# Editing a minibinder against the decarboxylase UlaD

An isoleucine on one of the target's helices meets both the first and second helices of the starting binder. Around it lie other nonpolar side chains and loops carrying charged groups. The target is 3-keto-L-gulonate-6-phosphate decarboxylase UlaD from Actinomycetes, and the binder has 70 residues in three helices and their loops.

Target sequence: MRPRLQVAVDNPDLVSALSALNRAEPAVDVIECGTILIIAEGLRAVREIRALYPGKTILADVRIAEAGSLISRHCFEAGATWVSCVSGASLATIGQVVKVAAEFGGEVQVELGESYDAERARAWRELGVGHVIVKRSRDREAAGDLSWGPDDLARISELAGLGFTVTITGGIKAAELGAFAGAPVGVVIAGRSIMGARDPLAAAQELQEAIGRTWP

Starting binder: GAEQLRAAARRYRDDDEKLYFIYPLLAGIAAQPDEDLDPEEREEKRAAEEILGELYERFGERYEEDERRR

Modelled complex:
């Protein structure tokens, strides 16, 4: 099955966010309400986006580390479909978030850190976490190493083998998606390449076309 | 970015409800290990830590107490 395209909306206000999002929305599968947007606008950002796109999958990227029941409940009540946790959150916190998500038919996403531990990932899966995010190494990227290599592909395969929907992120461009051919990727994140584009719809469509070519 | 976090804290400086709402979101940003973050994200983490330090006396005990009751 081909990956879904997720647009990361990291705008500092809802007006600028909706200007581009309204254009791109027909070509994206998941809308991510980014942490900066939620801090700047509150859960109103989630409520407004849900109201505009009633059937869309919406991630509230709140990066839960603590207060999991409180934060997650507020996000789901506002209309989120998914909420995010940081990998450093305790298993107790993540478990609480999963329990709340189940009440709303929602799902929990954990962002994988550089210090990946397969035992911890299995524990997340056993708790009921359905999603993990694999990101490009930020330090290697800053040093000019933009490649996705065999170790990255092996990690994606391992996580998918545990039963996760695997999300990839980290400034991914259409031209580099071919490196993932045959990899069990479930979601591809793009942010500024869509939201900052002169033509956000065309940018999202280009990514969808590259996804379709990479996972026929 | 970091400056957007600082701007939000300044904008809300007299709005206890807004500050209470963003407190745990800032905690989530701050909880990320440096090795998981690029330079811009590390600056965001440092800003979140500074803001949390300033807010702890106002909300830290109340927030922790409210979390225990849920």
């Amino acid at each position: 099955m081909r990956p879904r395209l997720q647009v990361a909306v990291d705008n500092p206000d809802l007006v600028s966010a909706l200007s581009a999002l309204n254009r791109a929305e027909p070509a994206v599968d998941v809308i991510e309400c980014g942490t900066i947007l939620i801090i700047a606008e509150g859960l109103r950002a989630v409520r407004e986006i849900r109201a505009l796109y009633p059937g869309k999958t919406i991630l509230a990227d709140v990066r839960i580390a603590e207060a999991g029941s409180l934060i997650s409940r507020h996000c789901f009540e506002a209309g989120a479909t998914w909420v995010s946790c940081v990998s450093g959150a305790s298993l107790a916190t993540i478990g609480q978030v999963v329990k709340v998500a189940a009440e709303f038919g929602g799902e929990v996403q954990v962002e994988l850190g550089e210090s990946y531990d397969a035992e911890r990932a299995r524990a997340w899966r056993e708790l009921g976490v359905g999603h993990v995010i694999v990101k490009r190494s930020r330090d290697r990227e800053a040093a000019g190493d933009l490649s996705w290599g065999p170790d990255d592909l092996a990690r994606i395969s391992e996580l998918a083998g545990l039963g996760f929907t695997v999300t990839i992120t980290g400034g991914i461009k259409a031209a580099e998606l071919g490196a993932f051919a045959g990899a069990p990727v479930g979601v591809v994140i793009a942010g500024r390449s869509i939201m900052g584009a002169r033509d956000p719809l065309a940018a999202a469509q280009e990514l969808q076309e590259a996804i379709g070519r990479t996972w026929p | 970015g970091a400056e957007q976090l600082r701007a939000a804290a300044r904008r809300y400086r007299d709005d206890d409800e807004k500050l209470y709402f963003i407190y745990p979101l800032l905690a989530g940003i701050a909880a990320q290990p440096d090795e998981d973050l690029d330079p811009e994200e590390r600056e965001e983490k440092r800003a979140a830590e500074e803001i949390l330090g300033e807010l702890y006396e106002r909300f830290g005990e109340r927030y922790e107490e409210d979390e225990r009751r849920r």

Every structure and binding outcome here is computed, not measured. Each trial makes its swaps on the current lead, the best design so far.

## Trial 1: P24→S + R70→Q

Binder P24, in helix 2, rests on target I71, and the terminal R70 on target L70. Hypothetically, would serine and glutamine make this binder worse at binding the target or better?

Prediction: Better. This becomes the current lead.

S24 keeps the contact, while Q70 hydrogen-bonds to the backbone of target G68 and S69. Those bonds may help, as may removing a proline from a helix.

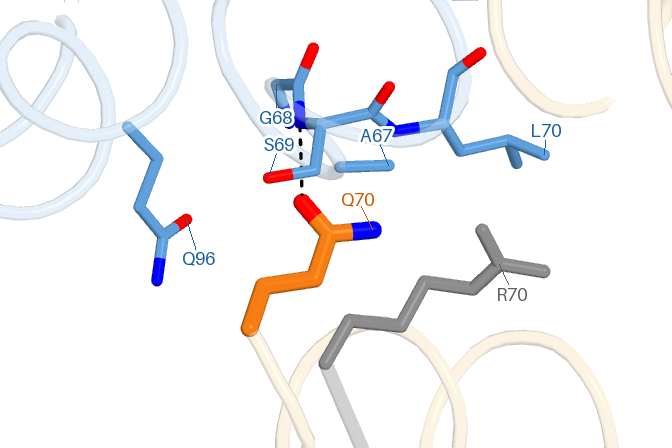
R70→Q near target G68, S69 and L70, with the old binder overlaid on the new pose (old side chain gray, new orange, target blue). The close-ups each come from a single predicted structure, whose polar contacts are dashed; some don't hold up in repeat predictions, and the text doesn't count them.

## Trial 2: A8→W + F21→Y + D38→M

Binder A8, in helix 1, touches target I39. F21, in helix 2, meets target L43, I71 and H74, and loop residue D38 grazes target R138. Are these swaps affinity-enhancing, affinity-reducing or affinity-neutral?

Prediction: Strongly affinity-reducing.

No reliable bound arrangement emerges. Tryptophan may be too bulky, or tyrosine's hydroxyl may suit its largely nonpolar surroundings poorly.

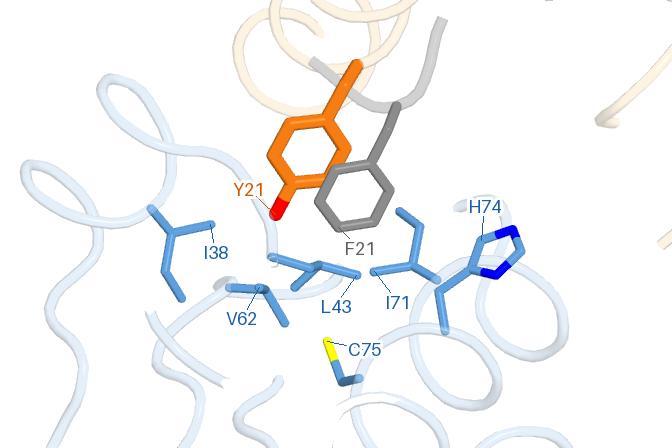
F21→Y beside target L43, I71 and H74.

## Trial 3: Y63→D + D66→N

In binder helix 3, Y63 hydrogen-bonds to target E66 and touches A67, while D66 brushes target L70. Is the result a stronger binder, a weaker binder or no change?

Prediction: A much weaker binder.

Binder D63 and E67 now sit near the like-charged target E66. Trading a hydrogen bond and ring packing for repulsion is a plausible cause.

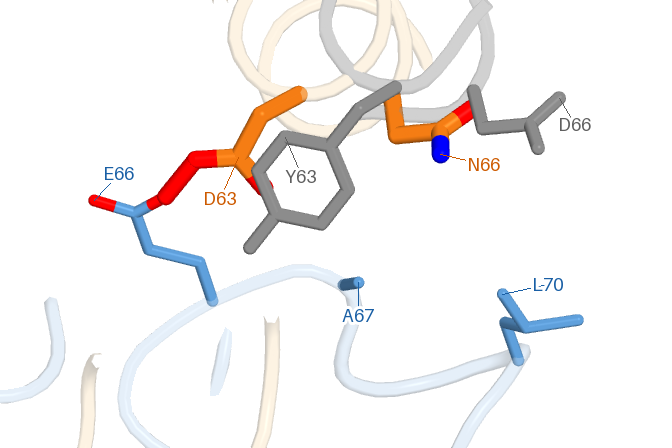
Y63→D + D66→N near target E66, A67 and L70.

## Trial 4: F21→H + Q70→R

Binder F21 lies against target L43, I71 and H74, and Q70 bonds to the backbone of target G68 and S69. With histidine and arginine, would the design be worse at binding the target or better?

Prediction: Far worse.

The binder finds no dependable placement. A more polar ring and the removal of glutamine's amide could each contribute.

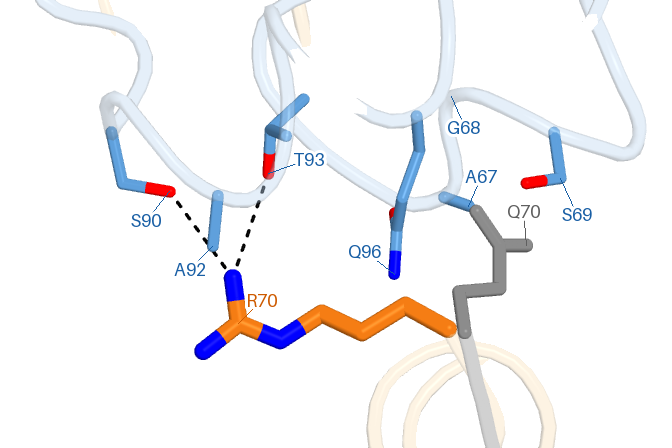
Q70→R near target G68, S69 and T93.

## Trial 5: D36→E + E44→R

Binder loop residue D36 touches target G113 and bonds to the backbone of target E114. E44, in helix 3, skims target I36. Does this pair enhance affinity, reduce it or leave it alone?

Prediction: Affinity-reducing.

E36 keeps the backbone bond, but R44 approaches target R63, and binder E67 nears target E66. These like-charge pairings may explain the decline.

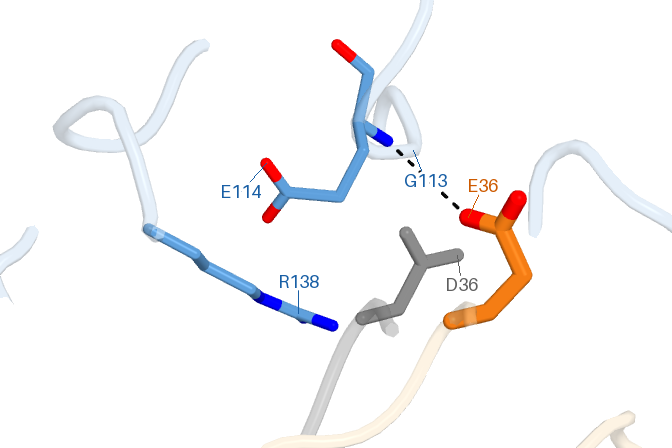
D36→E beside target G113, E114 and R138.

## Trial 6: L25→A + Q70→R

Binder L25, in helix 2, nestles among target I39, V62 and I71, while Q70 holds the target's G68–S69 backbone. Which bin fits: stronger, weaker or unchanged?

Prediction: A much weaker binder.

No convincing complex forms. Alanine probably leaves a nonpolar hollow unfilled, though its effect cannot be separated from arginine's.

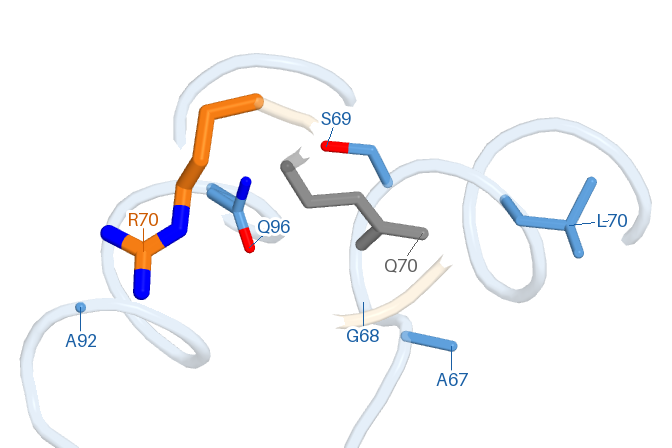
Q70→R near target G68, S69 and Q96.

## Trial 7: L26→E + A31→V + E41→A

In binder helix 2, L26 and A31 lightly contact target I39 and A65, respectively. Binder E41, in helix 3, forms a salt bridge with target R138. Would these swaps leave the binder worse at holding the target or better?

Prediction: Far worse.

The binder's placement is uncertain. Removing the bridging acid and putting a charge near an isoleucine are both plausible costs.

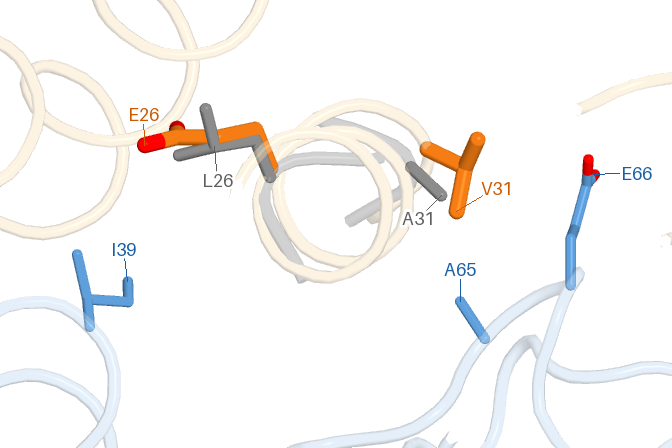
A31→V + L26→E with target I39, A65 and E66.

## Trial 8: D36→G + Q70→D

Both binder residues bond to target backbone, D36 at E114 and Q70 at G68 and S69. Are glycine and aspartate affinity-enhancing, reducing or neutral?

Prediction: Strongly affinity-reducing.

G36 hardly reaches the target, and binder Q32 leaves target V86. D70 bonds to target S69 but not G68. Lost bonds and a floppier loop may be responsible.

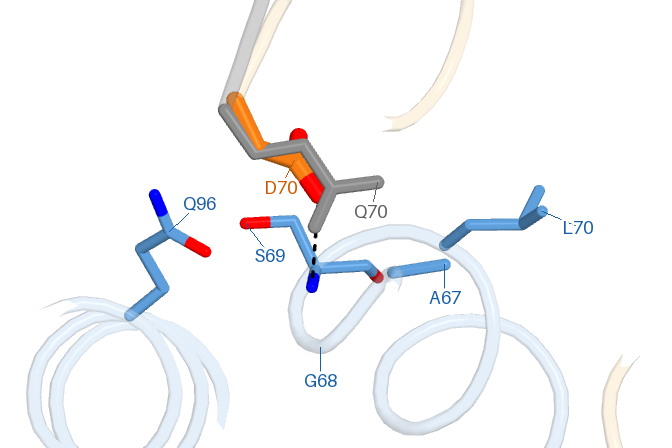
Q70→D beside target G68, S69 and Q96.

## Trial 9: L25→I + Q32→L

Binder L25 contacts target I39, V62 and I71, and loop residue Q32 leans on target V86. Stronger binder, weaker binder or no change?

Prediction: Essentially no change, so the current lead stays.

I25 loses target I71, while L32 adds target R63. Both swaps may be tolerated because they roughly preserve size, or their effects may cancel.

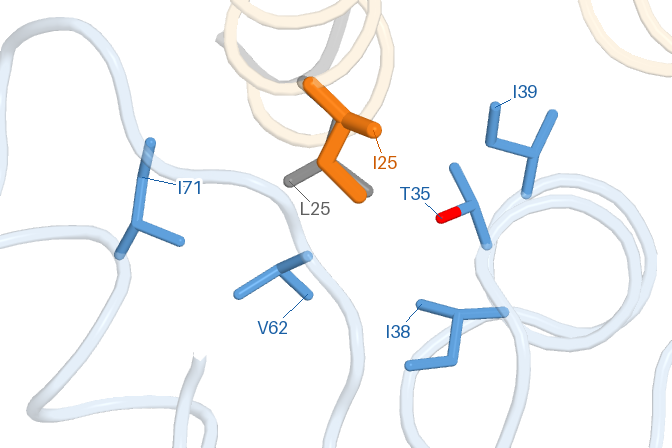
L25→I among target I39, V62 and I71.

## Trial 10: L25→F + Y63→F

Binder L25 sits among target I39, V62 and I71, and Y63 hydrogen-bonds to target E66. Would two phenylalanines make this binder worse at binding the target or better?

Prediction: Far worse.

F25 exchanges target I71 for T35, and F63 touches target E66 without bonding. The bulkier ring at 25 or the missing hydroxyl at 63 could account for it.

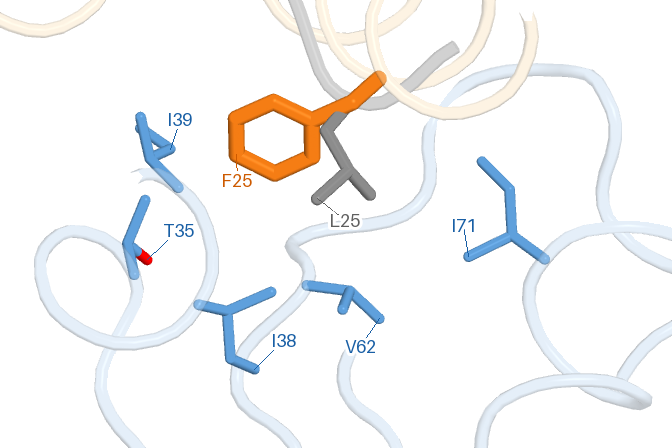
L25→F among target T35, I39, V62 and I71.

## Trial 11: Q4→M + Q32→F

Binder Q4, in helix 1, touches target I36, and Q32 touches target V86. Do these nonpolar replacements enhance affinity, reduce it or neither?

Prediction: Strongly affinity-reducing.

Both contacts persist, and M4 adds target P12. The contacts do not explain this result.

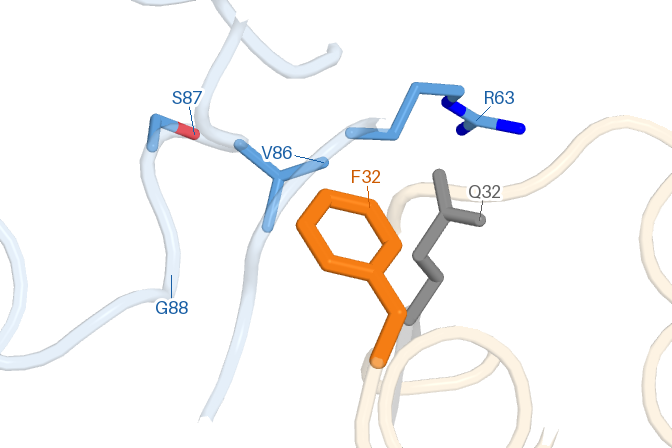
Q32→F beside target R63 and V86.

## Trial 12: F21→S + L25→H + L26→M

Along binder helix 2, F21 and L25 cover target I39, L43, V62, I71 and H74, while L26 just reaches I39. Is the variant stronger, weaker or unchanged?

Prediction: A much weaker binder.

No trustworthy complex emerges. Polar side chains at 21 and 25 probably match this greasy surface poorly.

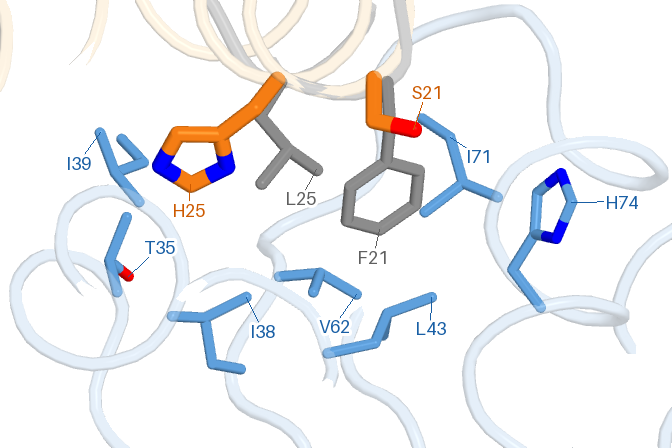
L25→H + F21→S overlaid on the earlier design's pose, near target I39, L43, V62 and I71.

## Trial 13: D38→N + E41→T

Binder D38 grazes target R138, with which binder E41 forms a salt bridge. With neutral side chains here, would the design be worse at binding or better?

Prediction: Worse.

N38 remains a marginal contact, and T41 has no lasting partner. The lost salt bridge is the likelier cause.

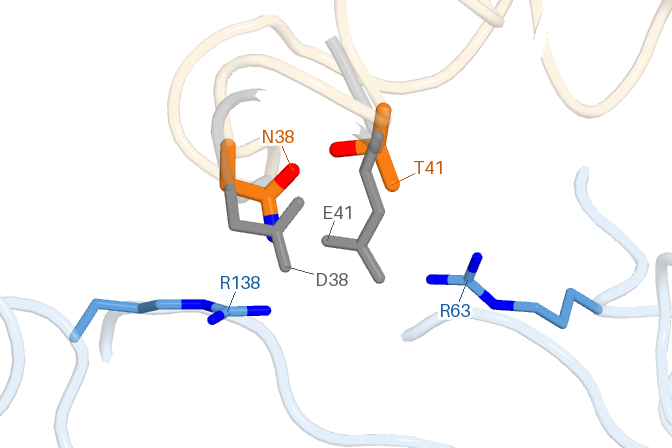
D38→N + E41→T near target R63 and R138.

## Trial 14: Q4→E + Y63→R + Q70→R

Binder Q4 touches target I36, Y63 bonds to target E66, and Q70 bonds to the target's G68–S69 backbone. Is this set affinity-enhancing, reducing or neutral?

Prediction: Strongly affinity-reducing.

E4 adds target P12, and binder R63 forms a salt bridge with target E66. R70, however, merely rests on target Q96. Losing the backbone bonds and tyrosine's packing may outweigh the new bridge.

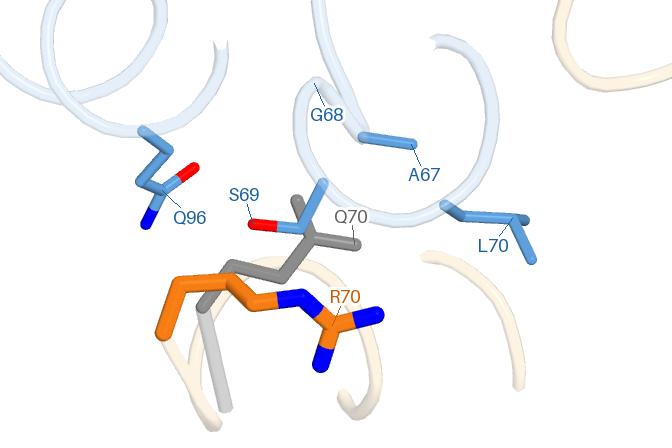
Q70→R with target G68, S69 and Q96.

## Trial 15: Q32→R + G60→R + Q70→R

Binder Q32 meets target V86, and Q70 holds the target's G68–S69 backbone. G60, in helix 3, has no consistent contact. Do three arginines give a stronger binder, a weaker one or no change?

Prediction: A much weaker binder.

The binder cannot be placed reliably. One possible cause is repulsion between R32 and the nearby target R63.

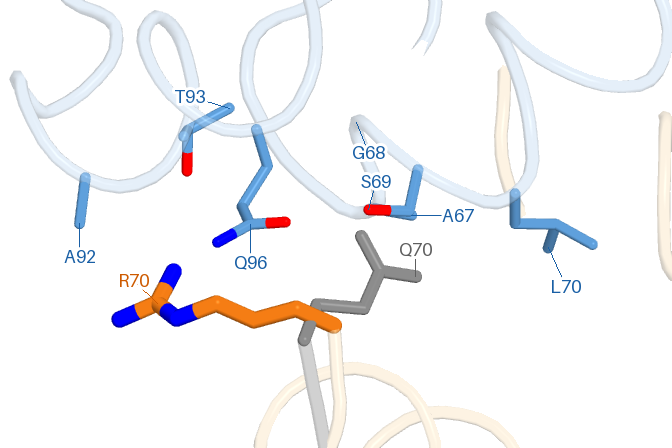
Q70→R near target S69, T93 and Q96.

## Trial 16: F21→L + E67→D

Binder F21 contacts target L43, I71 and H74. E67, in helix 3, touches target E66 and bonds to the backbone of target A67. Would smaller side chains leave the binder worse at holding the target or better?

Prediction: Better. Both swaps join the current lead.

L21 settles on target G42 and L43. Binder I22, L25 and I29 gain target I39, I38 and T35, respectively, although L25 loses target I71 and Y20 loses target L70. D67 keeps the backbone bond despite the like charge of target E66. Helix 2 may be seated better, but neither swap is tested alone.

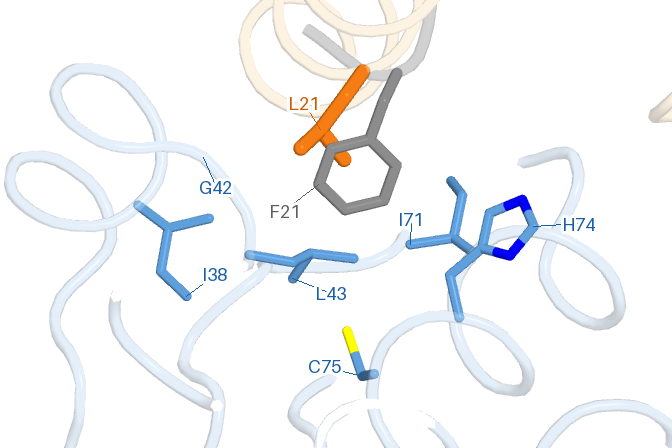
F21→L beside target G42, L43 and I71.

## Trial 17: L5→I + K18→Q + Y63→H

Binder L5, in helix 1, touches target I39. K18, in helix 2, has no regular partner, and Y63 now only rests on target E66 and A67. Are these swaps affinity-enhancing, reducing or neutral?

Prediction: Affinity-enhancing. All three are carried forward.

I5 shifts to target I36, Q18 bonds to the backbone of target I39, and H63 hydrogen-bonds to target E66. The added bonds plausibly contribute.

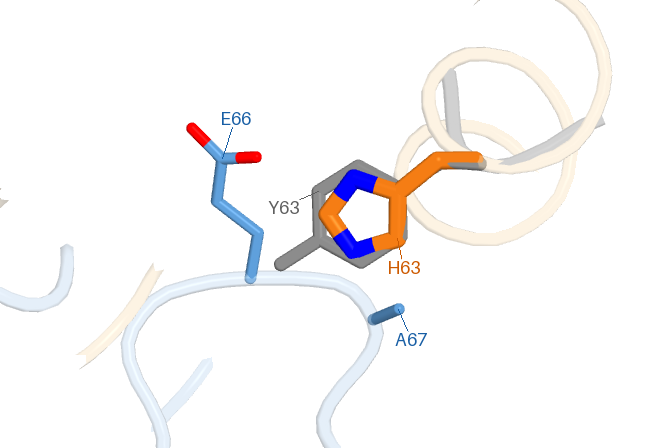
Y63→H beside target E66 and A67.

## The design with L5→I + K18→Q + F21→L + P24→S + Y63→H + E67→D + R70→Q

The best design combines trials 1, 16 and 17. It is predicted to bind far better than the start, with a confidently modelled interface.

Final binder: GAEQIRAAARRYRDDDEQLYLIYSLLAGIAAQPDEDLDPEEREEKRAAEEILGELYERFGERHEEDDRRQ

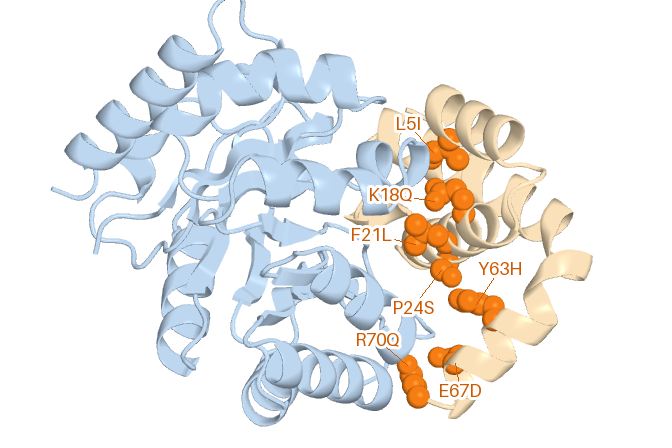
The whole final complex, with the target pale blue, the binder pale orange and side chains changed from the start as orange spheres.

## What this target wants

The predictions favor medium-sized nonpolar side chains on helix 2. Binder L21, I22, L25 and I29 cover target T35, I38, I39, G42 and V62, with binder I5 and A8 alongside.

Around this core, they favor hydrogen bonds to the target's backbone: binder Q18 to I39, R11 and Y12 to A40, D36 to E114, D67 to A67, and Q70 to G68. They also favor a ring at binder position 63 that can hydrogen-bond to target E66, and glutamate at 41 to pair with target R138. Binder E40 adds a bridge to target R192.

Since swaps always come in groups, the warnings are inferences. The predictions argue against polar residues at binder position 21, tiny or aromatic ones at 25, great bulk at 8, and phenylalanine or arginine at 32. They also discourage replacing binder D36 or E41, or putting arginine or aspartate at 63 or 70.